# A helical minibinder against a Sutcliffiella CdiI domain protein

The binder covered a mixed surface on its target, a CdiI immunity protein domain-containing protein from Sutcliffiella. Strands and loops presented aromatic rings and small polar groups, while helices and further loops supplied charged side chains. The binder, an 89-residue miniprotein, met this surface mainly with its second and third helices.

Target sequence: MVKYEKLINYISYFDNDLVECCSWTSTSKGQFAYPDYEEVFLNFIDECNSTDLIVHDYFEVLKEIDREDYEKKIAEADLHVLKAVLTHYIRAERFSEGSWDYAFKRGIFLKILYRLKELNA

Starting binder: MDKKLEKKVKIFLKGLKKSLNNPSEKRYRRMFKTFKKVADKLELELYKAEKAEEKDEKEIKELKEAIQLLEKAFRKYKKIMYKKLLEQE

This is the structural model for those sequences.
Amino acid sequence: MVKYEKLINYISYFDNDLVECCSWTSTSKGQFAYPDYEEVFLNFIDECNSTDLIVHDYFEVLKEIDREDYEKKIAEADLHVLKAVLTHYIRAERFSEGSWDYAFKRGIFLKILYRLKELNA
Amino acid sequence: MDKKLEKKVKIFLKGLKKSLNNPSEKRYRRMFKTFKKVADKLELELYKAEKAEEKDEKEIKELKEAIQLLEKAFRKYKKIMYKKLLEQE
Repeated sequence: MVKYEKLINYISYFDNDLVECCSWTSTSKGQFAYPDYEEVFLNFIDECNSTDLIVHDYFEVLKEIDREDYEKKIAEADLHVLKAVLTHYIRAERFSEGSWDYAFKRGIFLKILYRLKELNA
Repeated sequence: MDKKLEKKVKIFLKGLKKSLNNPSEKRYRRMFKTFKKVADKLELELYKAEKAEEKDEKEIKELKEAIQLLEKAFRKYKKIMYKKLLEQE
């Protein structure tokens, strides 16, 4: 049995250049844009939140790592660091709408899932 | 879970329903700010509970469930609110 199998199965979704995780909806006046995330992407977020991968002390784990280095750290992260990095990106939407779309476009979730697969093998 | 914090969660959830009855960008932004405040408070309490020398597993479970409920409720609200705001164009 493979731990995190449901999450790892999302690799094919993230590794598809034709997929967008959201569309940006503007009001008729065009002053505000809202990210309208796809259901498949939101199911991924829910799956993450239902696992032990979300760690509430992630700030402590990450405080000695420069924010610009988070992506670079994913490839060699142990599970402890990987959980913190994932939590950081999952929580980012609370601080800035569209942060998930930014992370999606940079392949951050894909990198995290590949590393999770390596560590779970 | 602290009774005061539990009340804040319930008030927020009722507020989501009321906000949908009078959809506007201003009301959406206000609900988003309130969501963030309540979520941050729940996360702080969960952090304290997980770091306590004598852990209260019931408290930890209740806080985790409240956070999940809050996130799912707000996400559902956003989907409905976006549709209502588009209908006003």

The target's aromatic patch included F32 and Y34, near T25 to S28 and the acidic E97. Its helical surface carried D46, R91, R94 and F95, and a loop held H56 and D57.

Structures and outcomes were computed, not measured, so every verdict on binding is a prediction from a modeled interface. Each design was made from the current lead, the best sequence up to that point, and compared with it. All substitutions were in the binder.

## Design 1: E71Q

E71Q left predicted binding unchanged. The glutamate, in helix 3, had formed a salt bridge with target R94, whereas the neutral glutamine only grazed R94 and N49. Elsewhere, binder F35 gained contact with R94 and binder L85 lost target Y34. The salt bridge seemed dispensable here, or its loss was offset. The starting binder remained the lead.

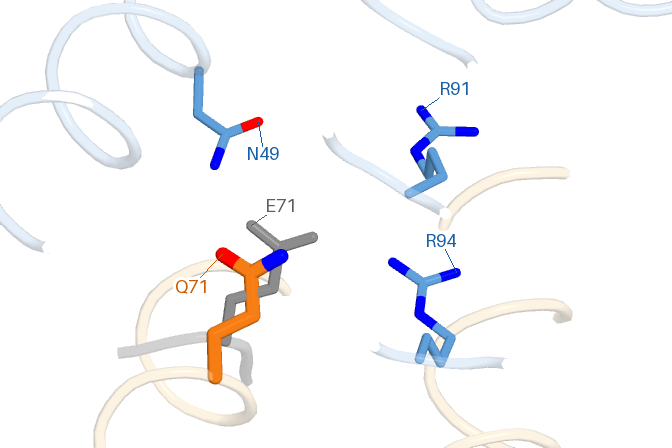
E71Q near target N49, R91 and R94, with the old side chain gray, the new one orange and target residues blue. Here and below, any dashes link polar atoms that lie close in one sampled model; a bond that most other predictions lack is treated as absent in the text.

## Design 2: Q68H

With Q68H, the design ranked about level with the lead and was not kept. The helix 3 glutamine had brushed target N49 and S50, and histidine found no steady partner. Binder K72 gained a salt bridge to target D46, while binder L85 lost target Y34. So light a contact probably left little to lose.

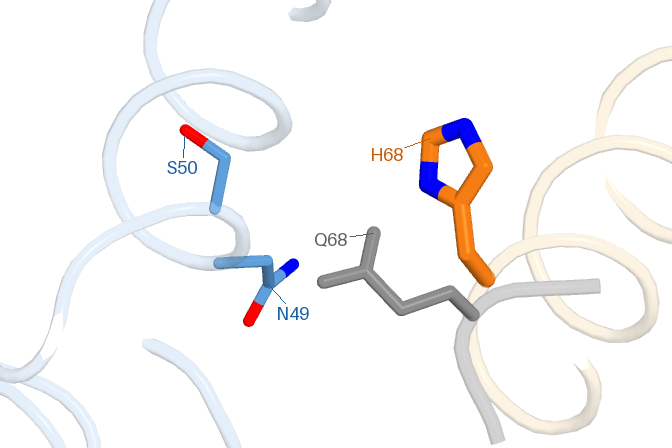
Q68H beside target N49 and S50.

## Design 3: K36L

K36L made no appreciable difference to predicted binding. In helix 2, lysine had rested against target F95, and leucine reached both F95 and R94. A nonpolar side chain can suit an aromatic ring and an arginine's hydrocarbon stem, but any benefit may have been canceled as binder F32 lost target E97 and binder L85 lost target Y34. The lead stood.

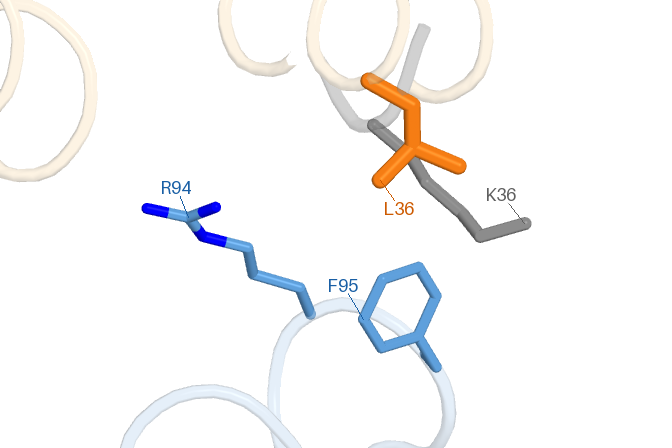
K36L with target R94 and F95.

## Design 4: Q88E

Predicted binding was unchanged by Q88E. Glutamine, late in helix 3, had no lasting target contact, and glutamate only skimmed target K29. The opposite charges formed no salt bridge, and the substitution was dropped.

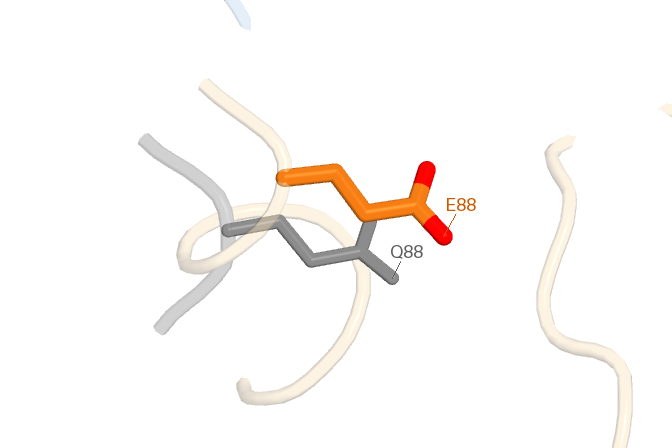
Q88E, with no target residue close enough to be drawn.

## Design 5: Y82F

Y82F was predicted to boost binding. The helix 3 tyrosine had lain against target Y34 and hydrogen-bonded to E97. Phenylalanine gave up that bond and nestled among target T25, S26, F32, A33 and Y34, although binder F32 lost target E97 and binder L85 lost target Y34. Removing the hydroxyl plausibly freed the side chain to settle into a patch that suited a nonpolar group. This design became the current lead.

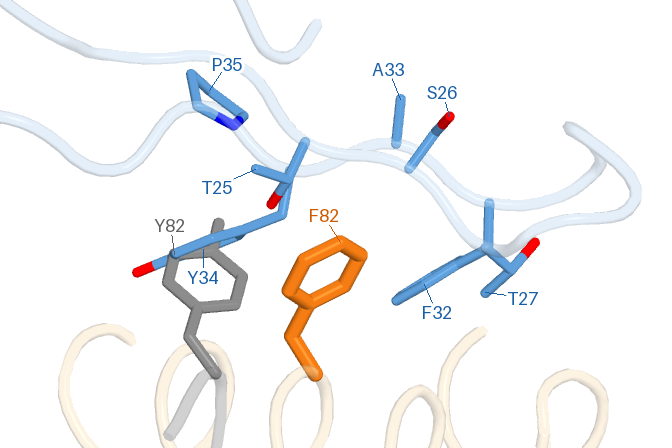
Y82F among target T25, S26, T27, F32, A33, Y34 and P35.

## Design 6: Y28E

Y28E ranked far worse and was discarded. In the lead, this helix 2 tyrosine touched target F32 and hydrogen-bonded to target E97. The variant could not be placed reliably on the target, so its contacts were unknown. Losing the ring and bringing a negative charge toward E97 were both plausible costs.

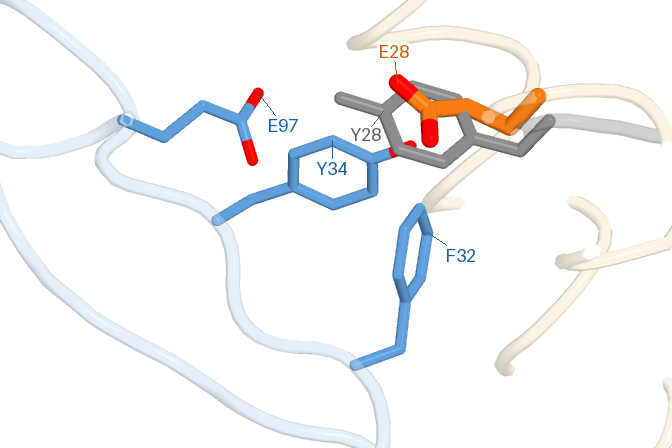
Y28E with target F32, Y34 and E97.

## Design 7: K72Y

Predicted binding was reduced by K72Y, and the lead was retained. The helix 3 lysine had made only glancing contact with target D46, and the tyrosine variant yielded no trustworthy complex. Lost charge attraction or added bulk might have mattered, but that faint contact did not explain the result.

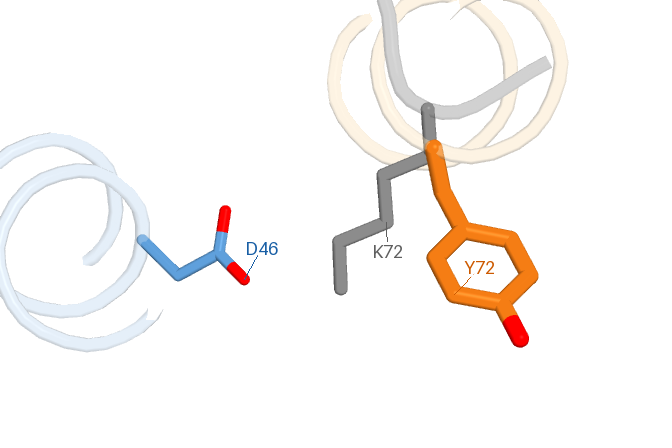
K72Y near target D46.

## Design 8: Y28R

Y28R ranked worse and was not adopted. Arginine could in principle have paired with target E97, the tyrosine's hydrogen-bond partner, but the binder's position became uncertain. Since both charges had fared poorly, the site seemed to depend on tyrosine's combination of a ring against target F32 and a hydroxyl directed at E97.

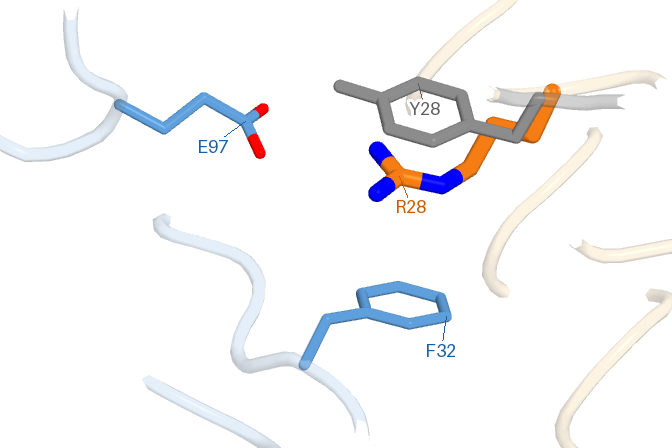
Y28R with target F32 and E97.

## Design 9: E25N and E43W

Together, E25N and E43W were predicted to diminish binding sharply. In helix 2, E25 had touched target F32, and E43 had formed salt bridges with target R91 and R94. No dependable arrangement emerged for the variant. Putting a bulky, neutral ring beside the arginines was a likely liability, though neither substitution was isolated. Both were discarded.

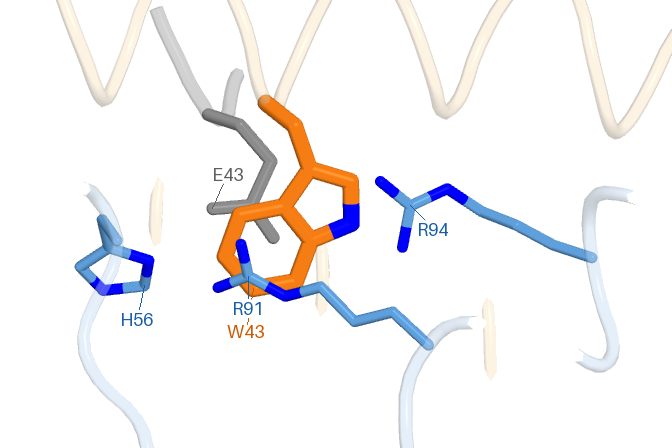
E43W with target H56, R91 and R94.

## Design 10: K51R

The K51R design ranked far worse, leaving the lead in place. The helix 2 lysine had formed a salt bridge with target D57, but with arginine the complex could not be modeled with confidence. Positive charge alone was evidently insufficient. Arginine's broader, flat tip may have fitted poorly, although no contacts were available to confirm this.

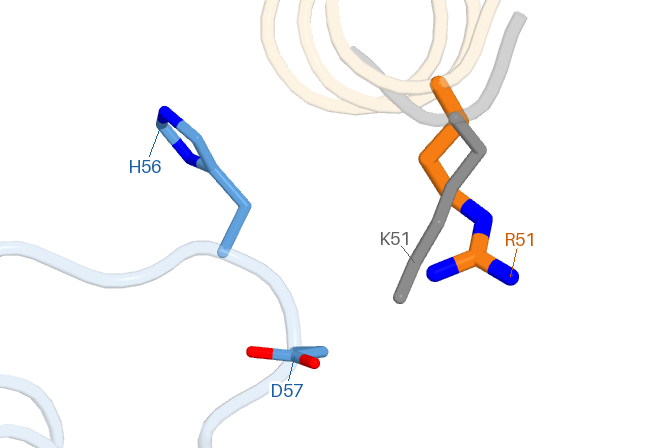
K51R near target H56 and D57.

## Design 11: Y47A

Y47A had essentially no effect on predicted binding and was not kept. The helix 2 tyrosine had leaned on target H56 and D57, while alanine scarcely reached H56. The large ring apparently brought little net benefit against this loop.

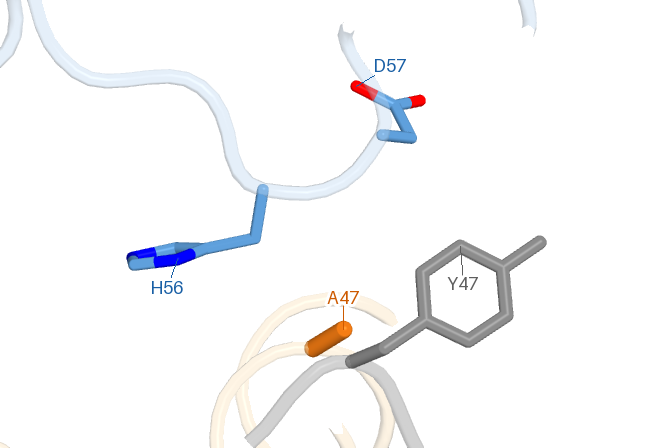
Y47A beside target H56 and D57.

## Design 12: Y47V

Predicted binding improved with Y47V, which was carried into the new lead. Valine touched target H56 and D57, just as tyrosine had, so the identity of the partners did not explain the gain. A compact, branched side chain may have kept the contact that alanine lost while fitting more easily than a ring.

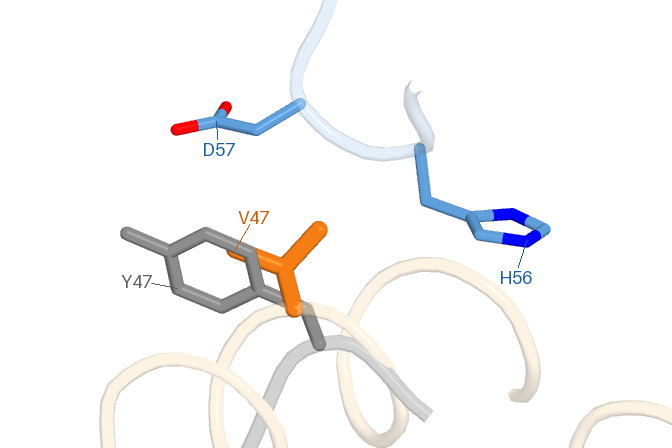
Y47V beside target H56 and D57.

## Design 13: V47F and L85I

Combining V47F with L85I gave a design that ranked far worse. Phenylalanine still met target H56 and D57, and isoleucine, in helix 3, still met target F32. The only contact lost was between binder F35 and target R94, which hardly explained so large a drop. This design alone could not apportion the cost, and the lead was unchanged.

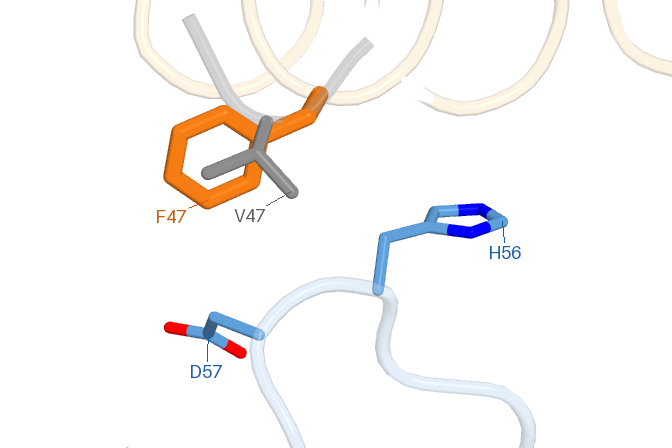
V47F against target H56 and D57.

## Design 14: E43M and E50I

E43M with E50I greatly reduced predicted binding. E43 had hydrogen-bonded to target H56 and formed salt bridges with R91 and R94, whereas methionine merely lay against R91. Further along helix 2, isoleucine made fuller contact with target H56 than E50 had. Trading a charged network for nonpolar contact seemed a poor exchange, consistent with design 9, though both designs carried a second substitution. The pair was rejected.

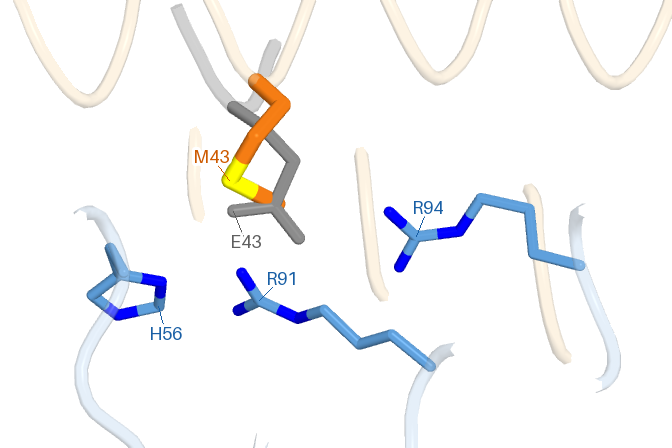
E43M with target H56, R91 and R94.

## Design 15: E25L

E25L ranked about the same as the current lead and did not replace it. Leucine preserved the glutamate's contact with target F32 and added Q31. Position 25 evidently did not need its charge, which pointed tentatively toward E43W as the greater cost in design 9, although asparagine was never tested alone.

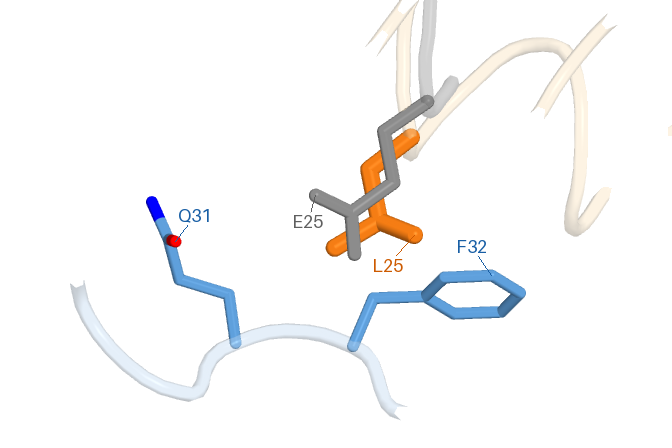
E25L beside target Q31 and F32.

## Design 16: K64L and F82A

K64L and F82A together left predicted binding about where it was. At position 64 in helix 3, leucine grazed target H56 as lysine had. Alanine at 82 kept target F32 and Y34 but lost T25, and binder E25 gained a hydrogen bond to the backbone of target F32. The ring thus seemed replaceable in this combination, perhaps through compensation, or because shedding the hydroxyl had been the main benefit of Y82F. Neither substitution was kept.

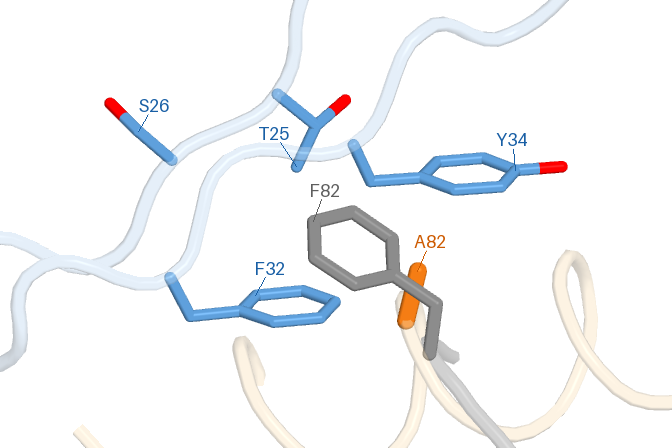
F82A among target T25, S26, F32 and Y34.

## Design 17: L85I

On its own, L85I ranked better and gave the new lead. Leucine had rested on target F32, while isoleucine only brushed F32 and T27, and binder K36 gained contact with target R94. The lighter local contact did not explain the improvement, which may have reflected a small shift of the binder. The result also implicated V47F, at least in that pairing, in the decline of design 13.

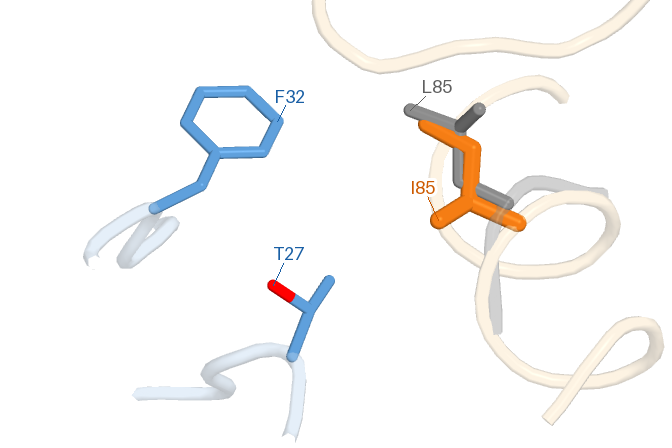
L85I near target T27 and F32.

## Design 18: K36L and E71D

K36L combined with E71D was predicted to boost binding, and both were kept. Lysine at 36 had touched target R94, and leucine covered R94 and F95. The shorter aspartate at 71 preserved the salt bridge to R94, while binder K79 gained contact with target Y34. Nonpolar cover for the arginine's stem and an acid at its tip made chemical sense. However, K36L had been neutral in an earlier background and E71D was never tested alone, so neither could be given the credit.

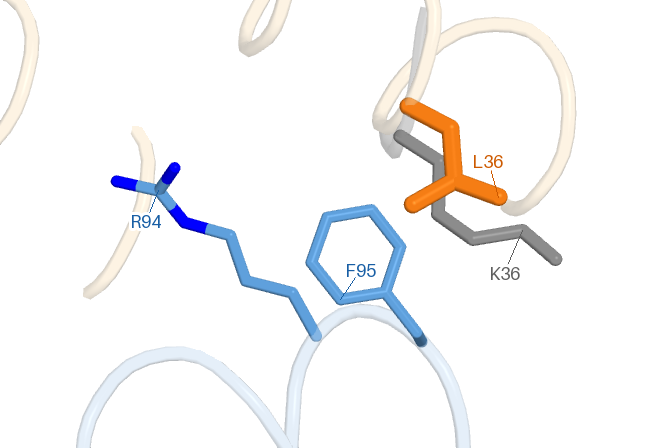
K36L with target R94 and F95.

## The resulting binder

Design 18 was the best overall. It carried K36L, Y47V, E71D, Y82F and L85I, ranked far better than the starting binder, and had a confidently predicted interface.

Final binder: MDKKLEKKVKIFLKGLKKSLNNPSEKRYRRMFKTFLKVADKLELELVKAEKAEEKDEKEIKELKEAIQLLDKAFRKYKKIMFKKILEQE

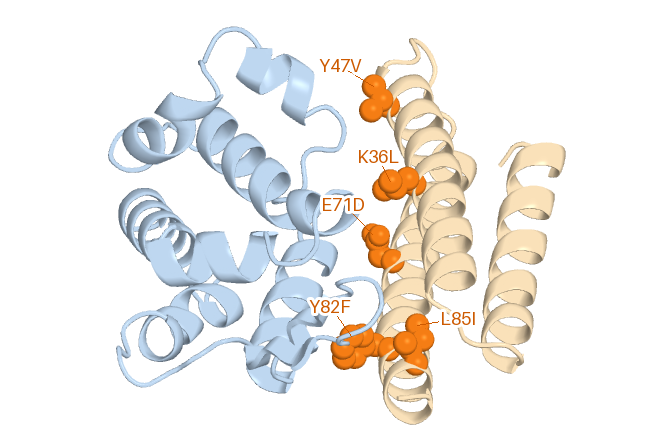
The final complex, with the target pale blue, the binder pale orange and side chains that differ from the start as orange spheres.

## What the target asks of a binder

At the aromatic patch, the predictions favored tyrosine at binder position 28, meeting target F32 and E97. They preferred phenylalanine to tyrosine at 82, although alanine was tolerated alongside K64L, and isoleucine to leucine at 85.

Around target R91 and R94, they favored keeping glutamate at binder position 43, on the evidence of paired substitutions. Binder L36 and D71 were favored as a pair, and binder F32 and F35 also lay against R94. At the target's H56 and D57 loop, compact valine at 47 and lysine at 51 fared best. Binder R75, K78 and K79 formed salt bridges with target D46, E97 and D36, respectively, but were never varied.

The predictions argued against glutamate or arginine at 28, arginine at 51, tyrosine at 72 and, less directly, phenylalanine at 47 or a nonpolar residue at 43. E25L, Q68H and Q88E made little difference. Overall, this surface favored a binder that kept its main polar pairings and fitted nonpolar side chains around them by shape, since extra bulk or extra contact alone did not reliably improve predicted binding.